Mutational analysis of an antibody Fv designed against a copper amine oxidase-like protein

The target is a copper amine oxidase-like protein from Paenibacillus taihuensis, or possibly one domain of it: MRCRFQEVAAAGPNDITYVNKDNRVMVPLTEGLMNKFGIEYVLSDDAVTVKSKGLEYTYRVGFDSVVCDEKLRFMDTVLEQHDGITYIPAQQVAEIIGATVSWDNEIKKLSVRLNG

The starting binder is an antibody Fv with a heavy and a light chain: VH: QVQLVQSGAEVKKPGSSVKVSCKASGGTFIKYAVGWVRQAPGQGLEWVGSVLPIKDKINYARKFQGRVTITADKSSNIAYMELTSLRFEDTAVYYCARRKVRLDDLPDDDDDDDMDVWGQGTTVTVSS VL: QSALTQPPSASGSPGQSVTISCTGTYNNIGGYKYVSWYQQHAGKVPKLMIFEVNKRPSGVPDRFSGSKSGNTASLTVSGLQAEDEADYYCSSYEYDLISTVFGGGTKLTVL

Modelled complex:
Amino acid sequence: MRCRFQEVAAAGPNDITYVNKDNRVMVPLTEGLMNKFGIEYVLSDDAVTVKSKGLEYTYRVGFDSVVCDEKLRFMDTVLEQHDGITYIPAQQVAEIIGATVSWDNEIKKLSVRLNG
Amino acid sequence: QVQLVQSGAEVKKPGSSVKVSCKASGGTFIKYAVGWVRQAPGQGLEWVGSVLPIKDKINYARKFQGRVTITADKSSNIAYMELTSLRFEDTAVYYCARRKVRLDDLPDDDDDDDMDVWGQGTTVTVSS
Amino acid sequence: QSALTQPPSASGSPGQSVTISCTGTYNNIGGYKYVSWYQQHAGKVPKLMIFEVNKRPSGVPDRFSGSKSGNTASLTVSGLQAEDEADYYCSSYEYDLISTVFGGGTKLTVL
């Protein structure tokens, strides 16, 4: 059994990754970052569809609802949108790709470990 | 076998409030959403809001945001819809409906009823 | 507001078939299988005729059928009978499976 490790770090003073008001780590839903995780997505106004590993997840900006395989669950924060960029909780990305995440607030570093 | 029984008709003055109840008999609200739908005379069906009691989640139609409060008492299987600052155009029949919501963290029961169940309706008349 | 678009009226003669359309978006009809159709006679509560796109509750005749393609759901009533004259509403859940949208209704006339 092999555990794969992949690190994602916050970049620059206008960080793509941040900690929100609910103390949750938020990552940008951008093509460059999502391609690294093998995630396809579609944005339509405030609606988001994310596809990975044959599953489809749906979200809406400002809501904590997640629908996958016609089943509802809730995140512990909401999708956010800032300056035209949509942000998704890092924990949600980890769940989508079967990984665990950790955040080091001292150095502003997100670590993502694929579960093997 | 499940029946939704709503409270009786109400006549209210403009600016007042109304609270309509909806009780499940022969069933439960625990793993279901309870929605409220209204129909003004000669008009179509209009969603007001819904509650998912097991998760304490409530969604309101934008039109009613700030004037409506929807609650549910899980132990008694009674849901409530309160509408405040009543206007003449709030005259309508108000229905509750119970519907299944498939939740990712709860098992699906094969015996669950997947179809919506509606209450008999509660007529609210707003007049001077 | 009516988020789903239905024709305001439809008609057919006894024994014929009529199809009522209901057009939404990818965030409701197009994305999910939770499309319902309700029949409402004047002065009566709405009655569920179709749920989950194409399923019939017990006691609903098999001449009522439903389908969807893309963002459009359809209710087909075959073998029209006089008692089928009513208003018909479609509904769908929204993306969160808690919020609901309705069509504006279609008045079906049996000629």
């Amino acid at each position: 059994m092999r555990c794969r490790f992949q690190e994602v770090a916050a970049a620059g003073p206008n960080d793509i990754t941040y900690v929100n008001k609910d103390n949750r780590v938020m990552v940008p839903l951008t093509e460059g970052l999502m391609n690294k995780f093998g995630i396809e997505y579609v944005l339509s106004d405030d609606a988001v569809t994310v596809k990975s590993k044959g599953l489809e997840y749906t979200y809406r900006v400002g809501f904590d609802s997640v629908v996958c395989d016609e089943k509802l669950r809730f995140m512990d924060t909401v999708l956010e949108q800032h300056d035209g960029i949509t942000y998704i909780p890092a924990q949600q990305v980890a769940e989508i790709i079967g990984a665990t995440v950790s955040w080091d607030n001292e150095i502003k570093k997100l670590s993502v470990r694929l579960n093997g | 076998q499940v029946q939704l029984v709503q409270s009786g008709a109400e006549v209210k003055k403009p600016g007042s409030s109304v609270k309509v109840s909806c009780k499940a008999s022969g069933g439960t609200f625990i793993k279901y959403a309870v929605g409220w739908v209204r129909q003004a005379p000669g008009q179509g069906l209009e969603w007001v809001g819904s509650v998912l009691p097991i998760k304490d989640k409530i969604n309101y139609a934008r039109k009613f945001q700030g004037r409506v409060t929807i609650t549910a008492d899980k132990s008694s299987n009674i849901a409530y819809m309160e509408l405040t600052s009543l206007r003449f155009e709030d005259t309508a029949v108000y229905y509750c409906a119970r519907r299944k919501v498939r939740l990712d963290d709860l098992p699906d029961d094969d015996d669950d009823d997947d179809m919506d169940v509606w209450g008999q309706g509660t007529t609210v008349t707003v007049s001077s | 507001q009516s988020a789903l678009t239905q024709p305001p009226s439809a008609s057919g003669s006894p024994g014929q078939s009529v199809t009522i359309s209901c057009t939404g978006t990818y965030n409701n009809i197009g994305g999910y299988k939770y499309v319902s159709w309700y029949q409402q006679h004047a002065g009566k509560v709405p009655k569920l005729m179709i749920f989950e796109v194409n399923k019939r509750p017990s006691g609903v005749p098999d001449r009522f059928s439903g389908s969807k393609s893309g963002n459009t759901a359809s209710l087909t009533v075959s073998g029209l009978q006089a008692e089928d004259e009513a208003d018909y509403y479609c509904s769908s859940y929204e993306y969160d499976l808690i919020s609901t949208v309705f069509g504006g209704g279609t008045k079906l006339t049996v000629l």

The site lies mostly on the target's strands. At one side, target L72 and F74 offer hydrophobic surface to CDR-H2, CDR-H3 and CDR-L3, bordered by the charged target residues D64, E70, K71 and R73. CDR-H3 also hydrogen bonds to the backbone of target L72, while the light chain extends over target T49, T58, R60 and V67. Binder residues are labelled heavy or light, and numbering is sequential along each chain. All structures and effects on binding described here are inferred by computation, and none has been measured. Each candidate is made from, and compared with, the best design so far, called the parent sequence.

The first candidate, light Y34D, ranks about the same as the parent sequence. The tyrosine lies against target E70 and hydrogen bonds to its backbone, whereas the aspartate makes no lasting contact. Elsewhere, heavy R102 gains a salt bridge to target E70 and light K33 a hydrogen bond to target T58, although some packing on target V67 and F74 is lost. These gains and losses may roughly cancel.

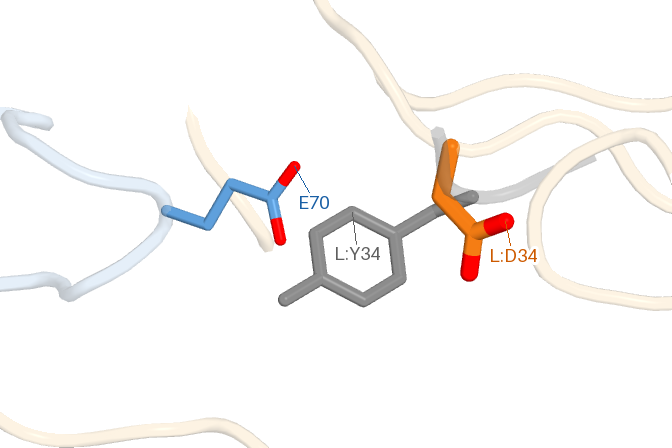
Light Y34D beside target E70, with the old side chain in gray, the new one in orange and the target in blue. In every panel, a dashed line is a polar contact in that particular model; the description keeps to bonds found in a majority of the models.

With heavy L103V, the modelled interaction gets weaker. This CDR-H3 leucine rests against target L72, which the valine only grazes. Both side chains are hydrophobic, so the likely cause is the shorter reach of valine.

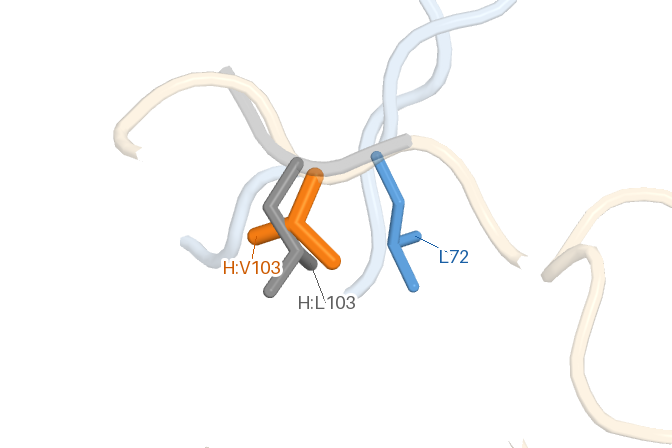
Heavy L103V, shown with target L72.

Heavy K55L is predicted to bind worse. Leucine still contacts target F74 from CDR-H2, as the lysine does, but heavy L52 loses its contact with that ring and light Y34 loses its hydrogen bond to the backbone of target E70. Added hydrophobicity here seems not to make up for the disturbance elsewhere.

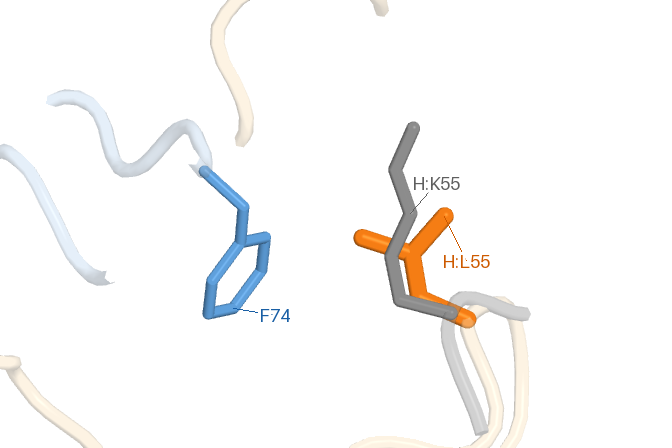
Heavy K55L next to target F74.

The candidate carrying heavy D104T/light K33N ranks worse. Threonine preserves the backbone hydrogen bond with target L72 and the packing against target R73 but, being neutral, gives up the salt bridge to that arginine. In CDR-L1, the asparagine scarcely reaches target E70, against which the lysine lies. Each mutation removes a charge complementary to the target, which plausibly explains the result, though their effects cannot be separated.

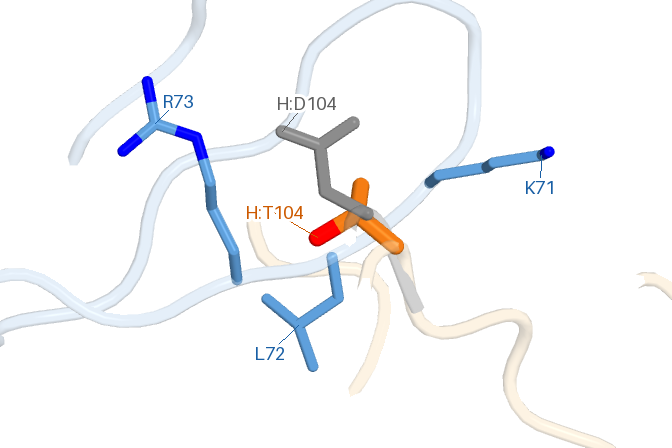
Heavy D104T with target K71, L72 and R73.

Heavy K55W/V101W is predicted to bind far worse. In the parent sequence, these positions contact target F74 and L72 respectively. The candidate cannot be placed on the target with confidence, so its contacts are unknown. Two bulky indole rings may crowd the hydrophobic patch, but neither can be singled out.

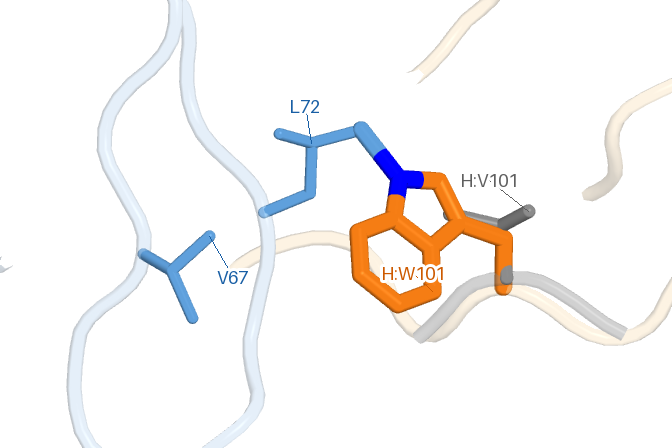
Heavy V101W, drawn with target V67 and L72.

Light D96Y leaves the modelled interaction essentially as strong as before. The CDR-L3 aspartate only brushes target S65, V67 and L72, while the tyrosine lies against target T58, R60 and V67 and makes a backbone hydrogen bond to target S65. The binder also shifts, forming salt bridges from light K33 to target E70 and from light E94 to target R60, as light Y32 leaves target V67 and light Y34 leaves target E70. One set of contacts appears to be traded for another of similar value.

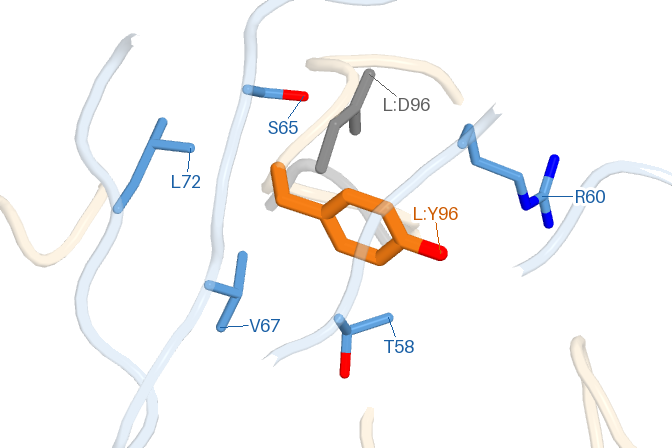
Light D96Y among target T58, R60, S65, V67 and L72.

Combining mutations in both chains, heavy L52K/light Y26E ranks far worse. The original leucine contacts target F74 and the tyrosine target T49, and no reliable pose emerges once they are replaced. Both mutations put a charge against an uncharged part of the target, where burying it would probably be costly, and either or both could be responsible.

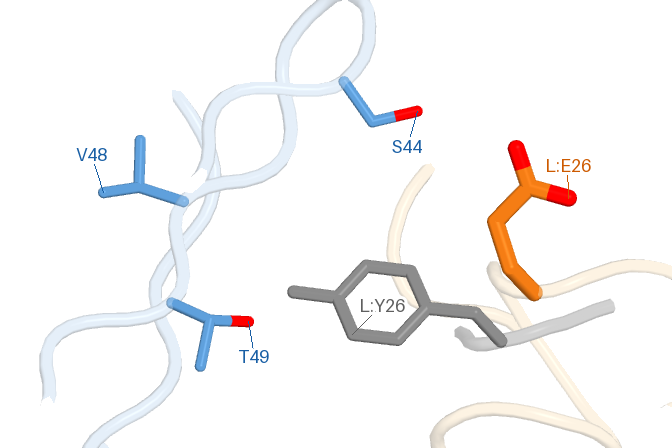
Light Y26E laid onto the pose of the parent sequence, with target S44, V48 and T49.

For light Y34K, predicted binding is about unchanged. Lysine might be expected to pair with target E70, yet it hardly meets that residue, and the tyrosine's packing and hydrogen bond are gone. Heavy R102 forms the salt bridge instead, while also coming near the like charge of target K71. Since both aspartate and lysine are tolerated, light Y34 seems dispensable in this background.

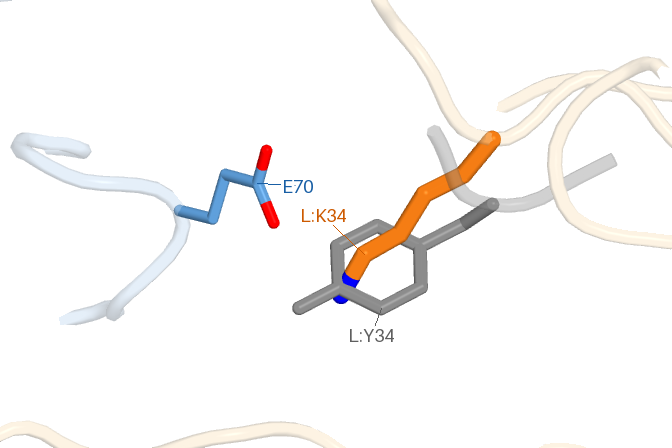
Light Y34K alongside target E70.

The modelled interaction gets much weaker with heavy L52G/K57L. Both original residues lie against target F74, and heavy K57 also forms a salt bridge with target D64. The candidate's pose is too uncertain to assign contacts. Glycine has no side chain to pack and leucine cannot pair with an acid, so the mutations together probably undermine the hold of CDR-H2.

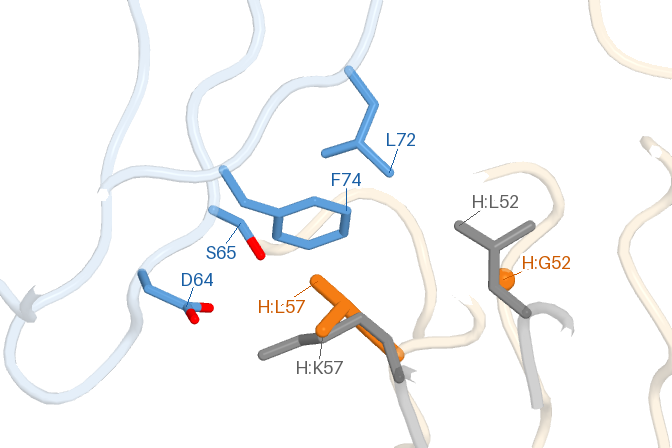
Heavy L52G/K57L superposed on the pose of the parent sequence, with target D64, S65, L72 and F74.

Light G31A ranks about level with the parent sequence, which is still the starting design. The CDR-L1 glycine has only marginal contact with target E70 and the alanine has no stable contact, so little seems to be at stake in the added methyl group.

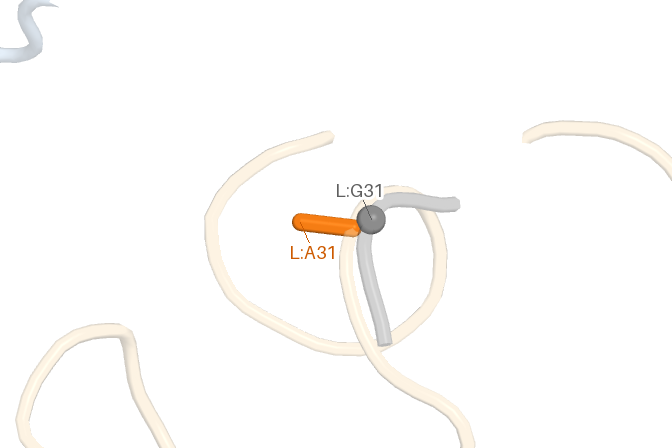
Light G31A, with no target residue near enough to be drawn.

Heavy N59W is predicted to bind better and becomes the parent sequence. The CDR-H2 asparagine makes no sustained contact, whereas the larger tryptophan reaches target F74. Light I98 gives up its contact with that ring, while light K33 gains a salt bridge to target E70 and light Y95 meets target T58. The benefit plausibly comes from bringing an aromatic face to the phenylalanine from a previously unused position.

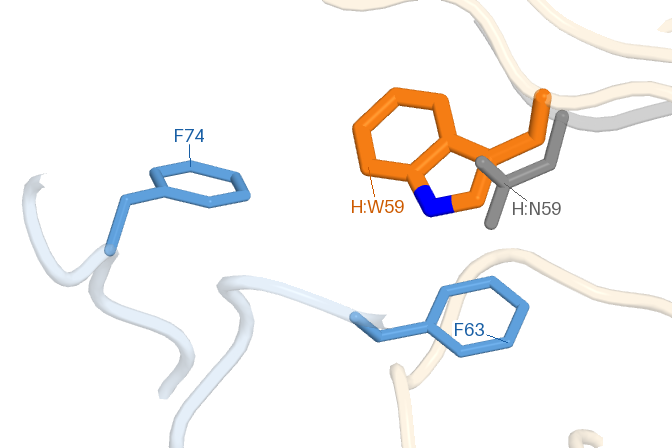
Heavy N59W with target F63 and F74.

The candidate with heavy D104E/light L97W ranks better, and both mutations are carried forward. Glutamate retains the backbone hydrogen bond with target L72 and the packing and salt bridge with target R73, though not the aspartate's contact with target K71. In CDR-L3, leucine contacts target V67 and K71, while the broader tryptophan spans target V67, E70 and L72. Light Y26 gains packing against target V42 and S44 and a hydrogen bond to target T49, as light Y32 and Y34 lose contacts with target V67 and E70 respectively. Wider coverage with the charge pair intact may explain the gain, but neither mutation is tested alone.

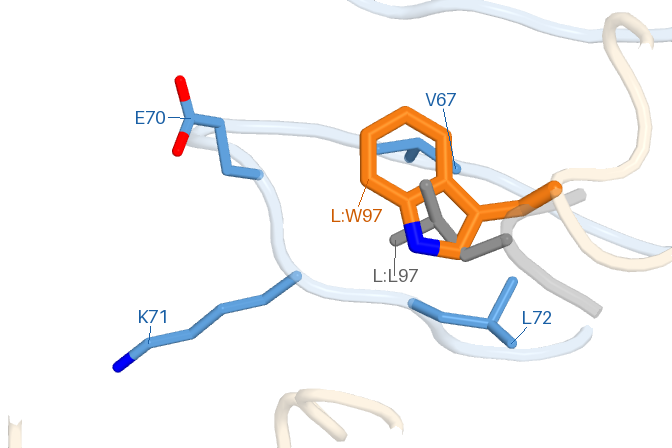
Light L97W, shown with target V67, E70, K71 and L72.

With light D96P/W97G, the Fv is predicted to bind much worse. In the current parent sequence, light D96 lies against target R60 and F63, forms a salt bridge with the arginine and makes a backbone hydrogen bond to target S65. Proline keeps only the contact with target F63. The glycine takes over the bond to target S65, but the tryptophan's packing disappears. The binder shifts, separating heavy W59 from target F63, heavy V101 from target L72 and light Y26 from target V42, which suggests that this part of CDR-L3 helps to position both chains.

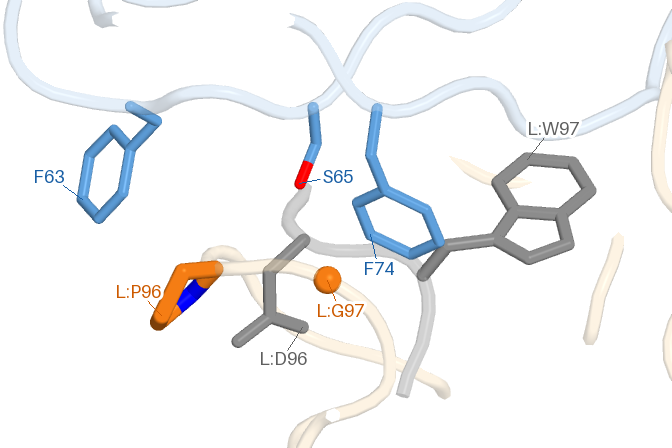
Light D96P/W97G with target F63, S65 and F74, the previous binder laid onto the new pose.

Heavy K55Y ranks far worse. Tyrosine contacts target F74, as lysine does, and the losses appear in the other chain: light Y26 leaves target S44, and light N27 loses hydrogen bonds to target D46 and the backbone of target S44. The contacts at the mutated position do not explain so large a decline.

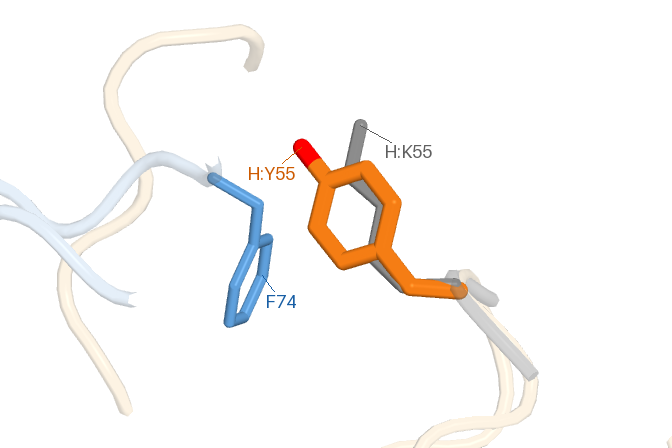
Heavy K55Y beside target F74.

With heavy K55Y/D114G, the modelled interaction gets stronger, and both mutations are kept. Tyrosine again takes the place of lysine against target F74, and heavy R102 gains packing against target K71. Neither aspartate nor glycine at heavy position 114 makes a stable target contact, yet this mutation is the only difference from the preceding candidate. Glycine may let CDR-H3 settle differently, through added flexibility or the removal of a charge, but the contacts do not establish this. Whether it would help without the tyrosine is unknown.

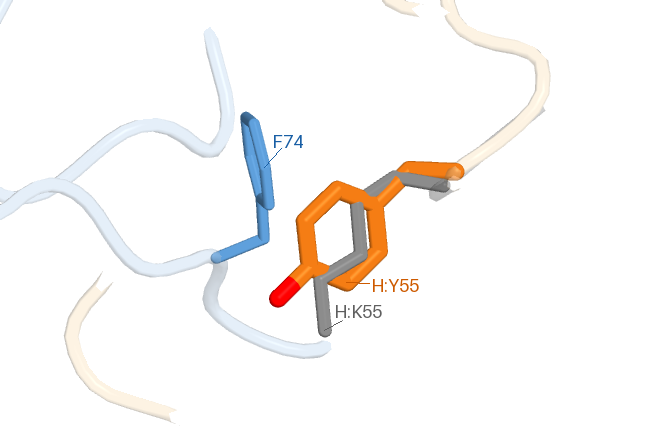
Heavy K55Y in the heavy K55Y/D114G candidate, with target F74.

The best design overall combines heavy K55Y/N59W/D104E/D114G with light L97W. It ranks far better than the starting Fv, and its interface is predicted with confidence. Its sequence is: VH: QVQLVQSGAEVKKPGSSVKVSCKASGGTFIKYAVGWVRQAPGQGLEWVGSVLPIYDKIWYARKFQGRVTITADKSSNIAYMELTSLRFEDTAVYYCARRKVRLEDLPDDDDDDGMDVWGQGTTVTVSS VL: QSALTQPPSASGSPGQSVTISCTGTYNNIGGYKYVSWYQQHAGKVPKLMIFEVNKRPSGVPDRFSGSKSGNTASLTVSGLQAEDEADYYCSSYEYDWISTVFGGGTKLTVL

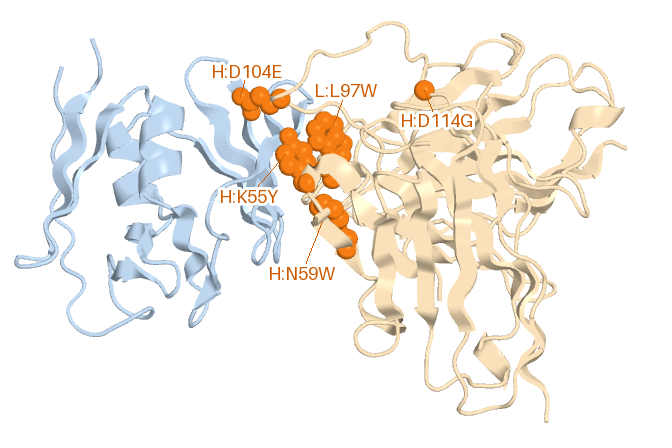
The whole final complex, with the target in pale blue, the binder in pale orange and the side chains that differ from the start as orange spheres.

Against this target, the predictions favor hydrophobic coverage of target L72 and F74, bordered by complementary charges. Heavy L52, Y55, K57 and W59 gather around target F74, with the tryptophan, which also reaches target F63, the best supported single gain. Target L72 is covered by heavy V101 and L103 and light W97 and I98, and its backbone pairs with that of CDR-H3. At the border, the favored arrangement has acids at heavy 104 and light 96 facing target R73 and R60 respectively, a base at heavy 57 facing target D64, and bases at heavy 102 and light 33 facing target E70. Light Y26, N27 and Y95 extend the interface toward target S44 and T49 through packing and hydrogen bonds, while light 31 and 34 tolerate the replacements tried in the starting background.

The predictions disfavor shortening heavy L103 or placing leucine or tyrosine at heavy 55 as a lone mutation. On the less specific evidence of paired mutations, they also disfavor removing complementary charges, putting charges at uncharged packing positions, introducing tryptophan at both heavy 55 and 101, and stripping contact side chains from CDR-H2 or CDR-L3. Tyrosine at heavy 55 is favored only alongside glycine at heavy 114, so an interface side chain is best judged together with the loop residues that lie outside the contact surface.